# Nanobody mutations at a helical face of FliJ

The target was the flagellar protein FliJ from Chitinivibrio alkaliphilus: MVERFSFDLQTVLNLRLQEEEKAMNEVAAKEAEYQRALQGRSHLEKSLITFLQEQRHARASQSALSFRHSVSWRRDIQSSLREKDRELADIHRDICRAQERLNEITQKRKILEKLREKKEYQWKRKYARKEQEFLDELAQNQFRQHRDEASL

The starting binder was a nanobody (VHH): QVQLVESGGGLVQAGGSLRLSCAASGRTSSINLMAWFRQAPGKEREFVAAVRWFGGTYYADSVKGRFTISRDNAKNTVFLQMNSLKPEDTAVYYCAAAEIVYRGFRPELFDYWGQGTQVTVSS

Here is the predicted structure of the unmutated complex.
Amino acid sequence: MVERFSFDLQTVLNLRLQEEEKAMNEVAAKEAEYQRALQGRSHLEKSLITFLQEQRHARASQSALSFRHSVSWRRDIQSSLREKDRELADIHRDICRAQERLNEITQKRKILEKLREKKEYQWKRKYARKEQEFLDELAQNQFRQHRDEASL
Amino acid sequence: QVQLVESGGGLVQAGGSLRLSCAASGRTSSINLMAWFRQAPGKEREFVAAVRWFGGTYYADSVKGRFTISRDNAKNTVFLQMNSLKPEDTAVYYCAAAEIVYRGFRPELFDYWGQGTQVTVSS
């Protein structure tokens, strides 16, 4: 039977690996949320730019009532942009918090892996010594066996 | 332990293109950031590009628009597509990987490094 290395804290290490994967997924999910909100803001910003360009073209023919409605629409879009900026800031803080949690879990997992590496190295050296002692003993038995046969 | 092996370097004329590859092996599931650095003779190792596990990318200003970094998580491989190469891009290019992502792309923040691949851009 081949002896194999066993790590006393392997169950804890496996738990840390699972926690790390979940934390990585959380960071990725929050980044995706941020990108969607950023696209929404970009769409609103382009709408404002397009409106302002069209208003410059229509300046000579614009009525007073039409002008008042366009000022109101412009203010509504600008208010929506500020609201999107607040949303982006909130999501950004969530990303930072999720990244900090991930870093913490990763550090704990790295500590356990380093400990496992030390234990495995110590085990391998111990096993190598036992194997050499066994092989040395076998060679001595073969020498005695050959000596006995030669006395025939 | 993670081992990184670069490939794809070589000699190319200015304006040409090269594609570098970096294959990661070992305990790769917790690598959160992979990057390319480069070092010209007599100069310090400098950041070129980085990619996160979810695909977010970062570039040094000197290579923006010319270089593209990408990552194939299934093969644990990162690519650097280098277009419009200039003689000043001549360097040894190193692949690097980090398990913890901090702000900035300093060499000391990266846990694992490849051996490097030479890229030479002739006039």

Residues are numbered sequentially along each chain, without an antibody numbering scheme. All structures and binding effects described here were computed, and none was measured.

The site lay on helices of FliJ. The nanobody's CDR2 loop covered a largely nonpolar patch formed by target M24, V27, A28 and L102, with E31 beside it. CDR3 ran along target N103, T106 and Q107 to the basic pair R109 and K110, while CDR1 reached R109 and the acidic E113 and E117. Each mutant was built on and compared with the working design, meaning the best sequence up to that point. Mutations always refer to the binder.

## Polar side chains in CDR1 and CDR3

S29E, in CDR1, was expected to hurt binding severely. The serine had only grazed target M24, and the mutant could not be placed on the target with confidence. So light a contact does not explain the result, though a longer, charged side chain may have disturbed the loop.

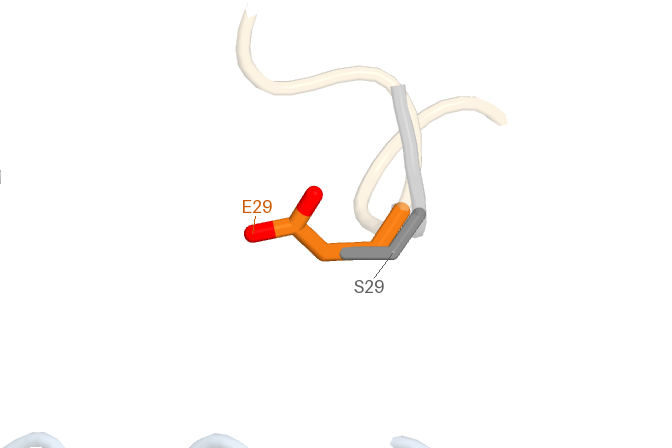
S29E overlaid on the earlier pose, with no target residue near enough to draw; close-ups show the old side chain in gray, the new in orange and target residues in blue. Only one of the repeated predictions is pictured each time, with dashes for its possible hydrogen bonds; some don't hold up in repeat predictions, and the text doesn't count them.

E99D, in CDR3, also carried a large predicted penalty. The glutamate had formed a salt bridge with target R109 and rested against K110, whereas the aspartate mutant had no reliable pose. Aspartate keeps the charge but is one methylene shorter, which suggests that reach mattered here.

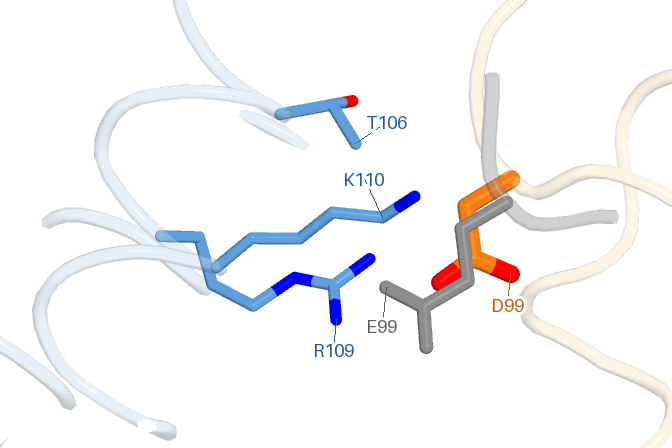
E99D with target T106, R109 and K110.

Back in CDR1, R27Y was expected to hurt considerably. The arginine had lain against target E113 and formed salt bridges with E113 and E117, despite the nearby like charge of R109. No dependable binding mode emerged with tyrosine, whose neutral ring cannot form such ion pairs.

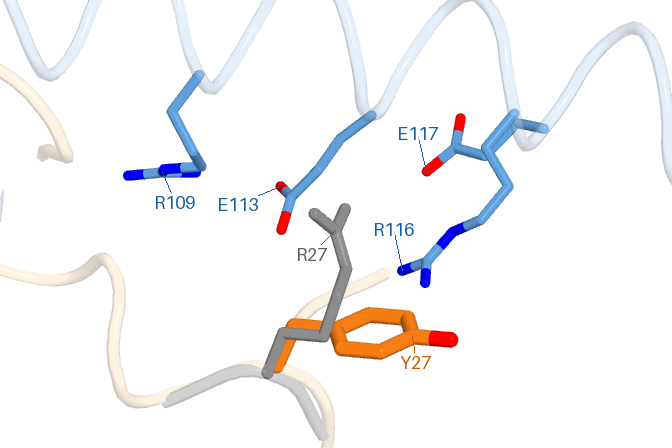
R27Y overlaid on the earlier pose, with target R109, E113, R116 and E117.

The CDR3 mutation D111E was expected to help, and it entered the working design. Both acids formed a salt bridge with target K110, although binder E99 no longer packed against that lysine in the mutant. The longer side chain may have allowed the same charge pair a more comfortable geometry.

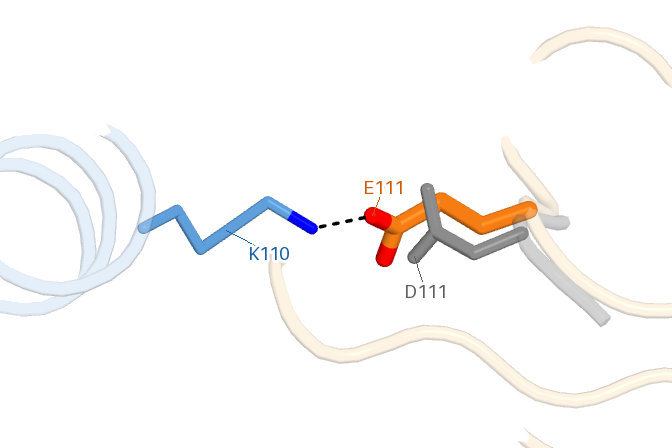
D111E with target K110.

Y102R, also in CDR3, left predicted binding about the same and was not kept. The tyrosine had hydrogen-bonded to target Q107, while the arginine merely brushed N103 and Q107. That hydrogen bond therefore appeared dispensable.

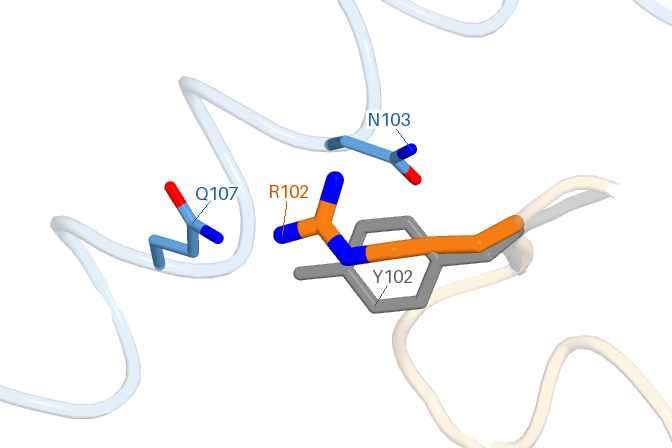
Y102R with target N103 and Q107.

For R27K, the expectation was a large loss of binding. Lysine retained the salt bridge that arginine made with target E113, and binder E99 regained its packing against K110, so the contacts do not account for the loss. Together with R27Y, this suggested that the position depended on something beyond charge, perhaps the length or flat guanidinium group of arginine.

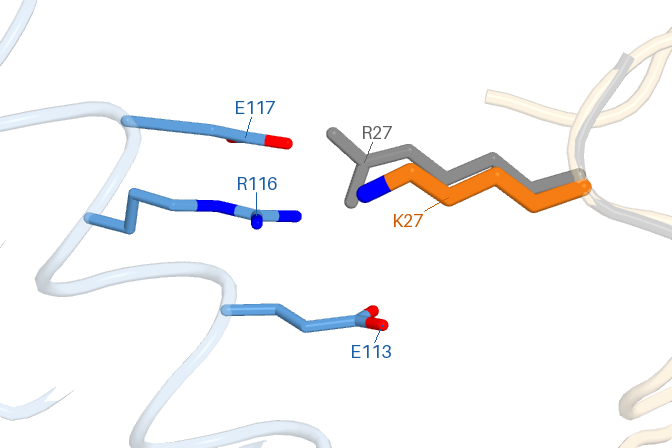
R27K with target E113, R116 and E117.

## CDR2 and the patch around target V27

R52G was expected to hurt greatly. The arginine had hydrogen-bonded to target Q99, and without it no convincing complex was predicted. Glycine removes the side chain and frees the backbone, so both the lost bond and a looser loop could have contributed.

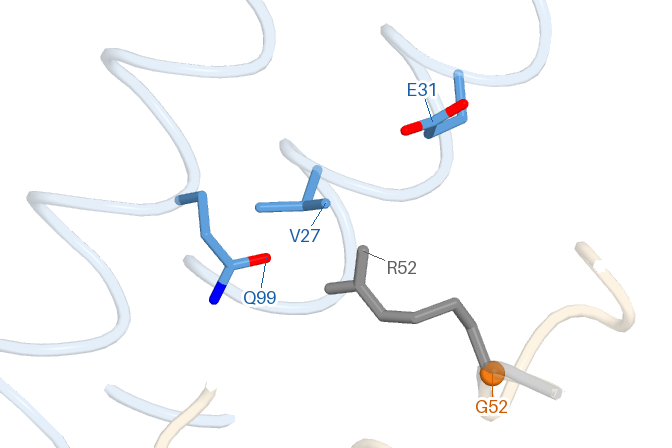
R52G overlaid on the earlier pose, with target V27, E31 and Q99.

F54G made little difference to predicted binding and was not adopted. The phenylalanine had packed against target A28 and E31, which glycine scarcely reached, and binder W53 lost its packing on V27. However, binder R52 now lay against E31 and formed a salt bridge with it, possibly offsetting the missing ring.

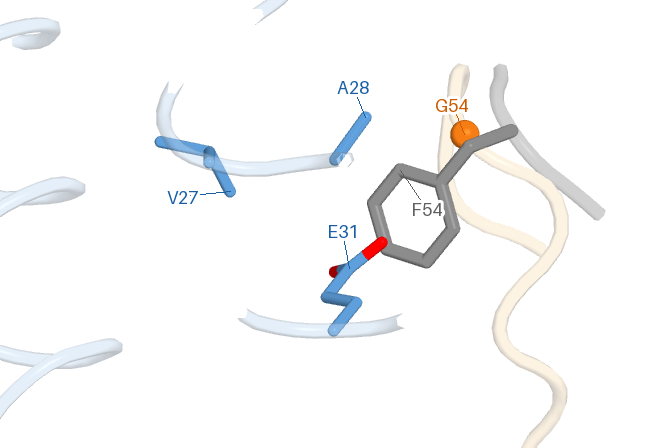
F54G with target V27, A28 and E31.

W53F was expected neither to help nor to hurt, and tryptophan was retained. Phenylalanine covered target M24 and V27 as tryptophan had, and also reached A28. A smaller nonpolar ring seemed sufficient for this patch.

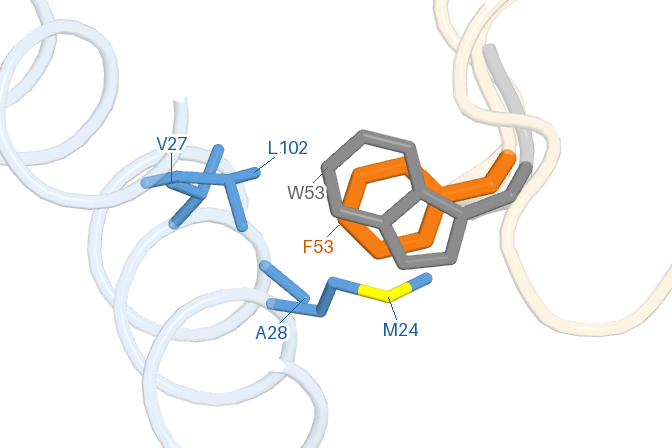
W53F with target M24, V27, A28 and L102.

At the same position, W53Y was expected to hurt. Tyrosine kept the packing on target M24 but lost V27. Elsewhere, binder R52 gained a salt bridge with E31, and binder S30 lost its hydrogen bond to R109. Since phenylalanine was tolerated, the likely cause was the added hydroxyl, which may fit poorly among nonpolar side chains.

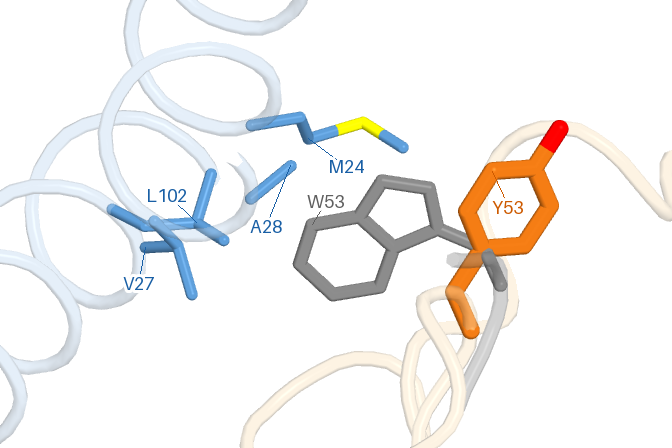
W53Y with target M24, V27, A28 and L102.

## Backbone and side chains across the loops

S30P, in CDR1, was expected to help and joined D111E in the working design. The serine's hydrogen bond to target R109 disappeared, and proline made only glancing contact with M24, so the contacts offer no reason for the gain. Proline restricts the backbone and may have held the loop in a suitable shape.

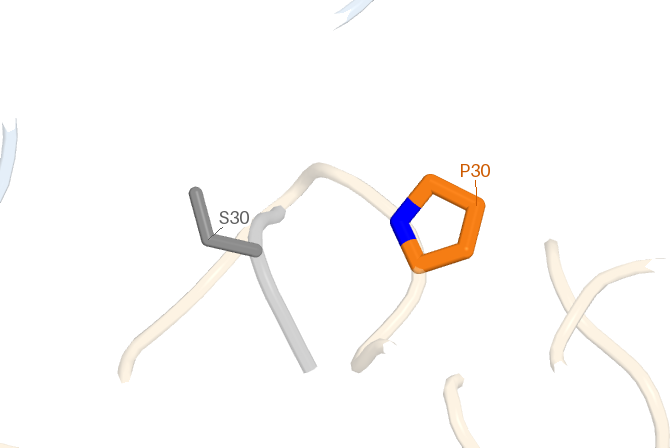
S30P with the old binder overlaid on the new pose and no target residue near enough to draw.

In CDR2, F54D brought a steep drop in predicted binding. The ring had rested on target A28 and E31, and the mutant yielded no trustworthy pose. Because glycine had been tolerated, loss of the ring alone was an unlikely cause. More plausibly, the new carboxylate was repelled by E31.

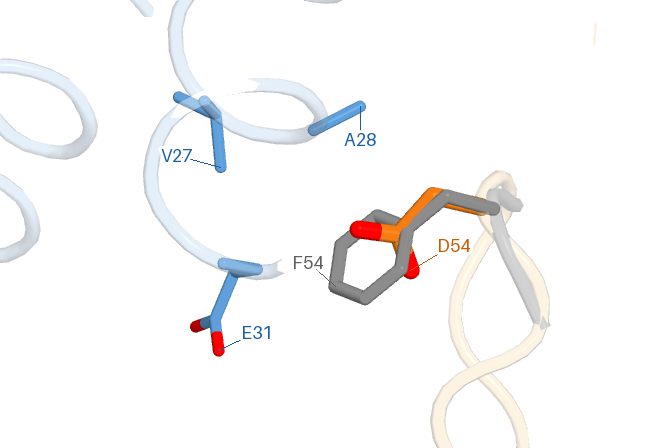
F54D overlaid on the earlier pose, with target V27, A28 and E31.

The CDR1 mutation L33D was expected to hurt. Neither leucine nor aspartate made consistent contact with the target, so the effect was presumably indirect. A charge in place of a hydrophobic side chain may have unsettled the packing that supports the loops.

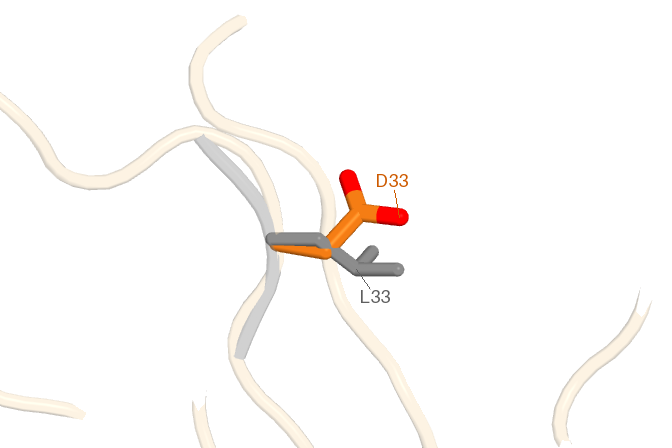
L33D, with no target residue near enough to draw.

R52L weakened predicted binding as well. Leucine gave up the hydrogen bond to target Q99 and made no lasting contact of its own, although binder W53 gained a hydrogen bond to the backbone of M24. The penalty was milder than for glycine in the earlier working design, consistent with bulk replacing part of the arginine's role but not its polar contact.

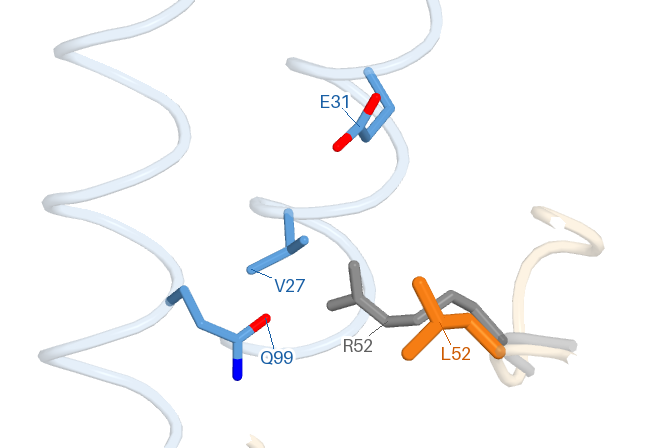
R52L with target V27, E31 and Q99.

In CDR3, V101P was expected to hurt badly. The valine had packed on target Q99 and hydrogen-bonded through its backbone to N103, whereas proline only skimmed N103. Binder E99 also lost a salt bridge with K110 that was present in the working design. Proline lacks a backbone NH and constrains the chain, so it probably disrupted both the local bond and the seating of the loop.

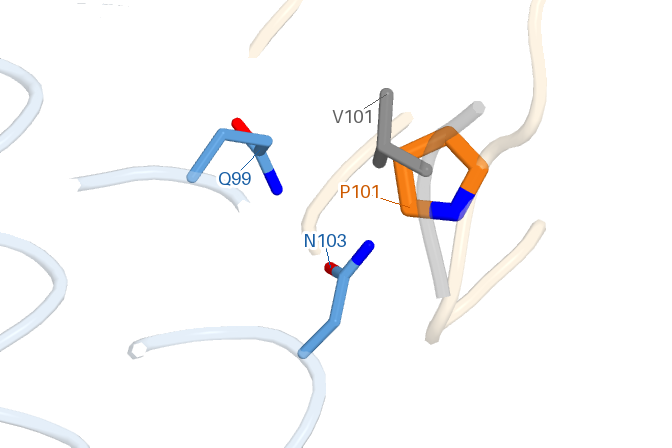
V101P with target Q99 and N103.

N32S, in CDR1, had no appreciable predicted effect and was not carried forward. The asparagine had been in marginal contact with target M24, L102 and T106, and serine made no persistent contact. Those light contacts seemed to contribute little.

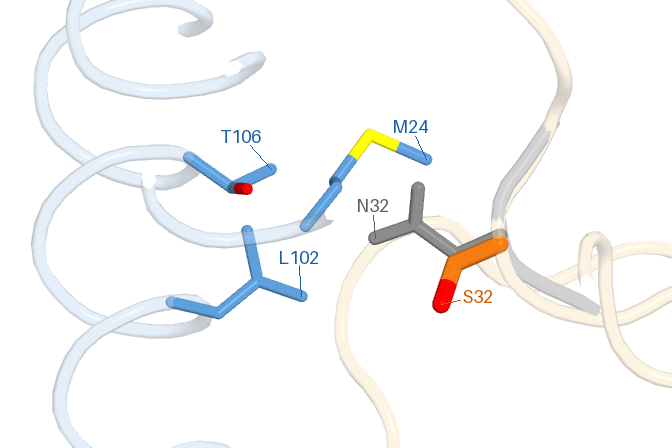
N32S with target M24, L102 and T106.

## The resulting interface

The best design overall carried S30P/D111E: QVQLVESGGGLVQAGGSLRLSCAASGRTSPINLMAWFRQAPGKEREFVAAVRWFGGTYYADSVKGRFTISRDNAKNTVFLQMNSLKPEDTAVYYCAAAEIVYRGFRPELFEYWGQGTQVTVSS

It was expected to bind far better than the starting nanobody, although its interface was modelled with only moderate confidence. Binder E99 formed salt bridges with target R109 and K110, and K110 also paired with binder E111 and hydrogen-bonded to Y112. Binder I100 packed along target N103, T106, Q107 and K110, and the backbone of binder Q1 hydrogen-bonded to target E117. R27 remained near target R109 but no longer showed its salt bridges, leaving its sensitivity to mutation unexplained.

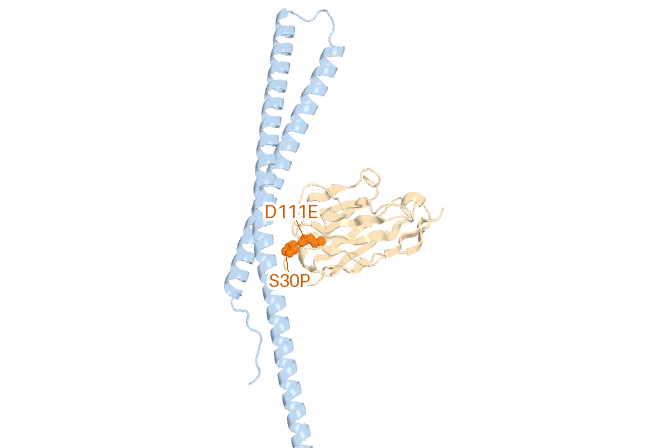
The final complex, with the target in pale blue, the binder in pale orange and the side chains that differ from the start as orange spheres.

## What the target favors in a binder

The predictions favored acidic side chains facing target R109 and K110, with glutamate preferred to aspartate at both binder positions 99 and 111. Between these, CDR3 lay closely along the helix through I100, which was never varied, and V101, whose backbone bonded to target N103. In CDR2, the models favored arginine at 52 for target Q99, and tryptophan or phenylalanine at 53 over M24 and V27. In CDR1, they favored arginine at 27, proline at 30 and leucine at 33, for reasons the final contacts did not reveal.

Binder positions 32, 54 and 102 each accepted a substitution with little predicted effect. The changes to avoid, according to the predictions, were an acid at 54 beside target E31, an acid at 29 or 33, tyrosine at 53, proline at 101 and the tested replacements for the arginines at 27 and 52. Conserving charge was no safeguard, as both E99D and R27K were expected to hurt severely.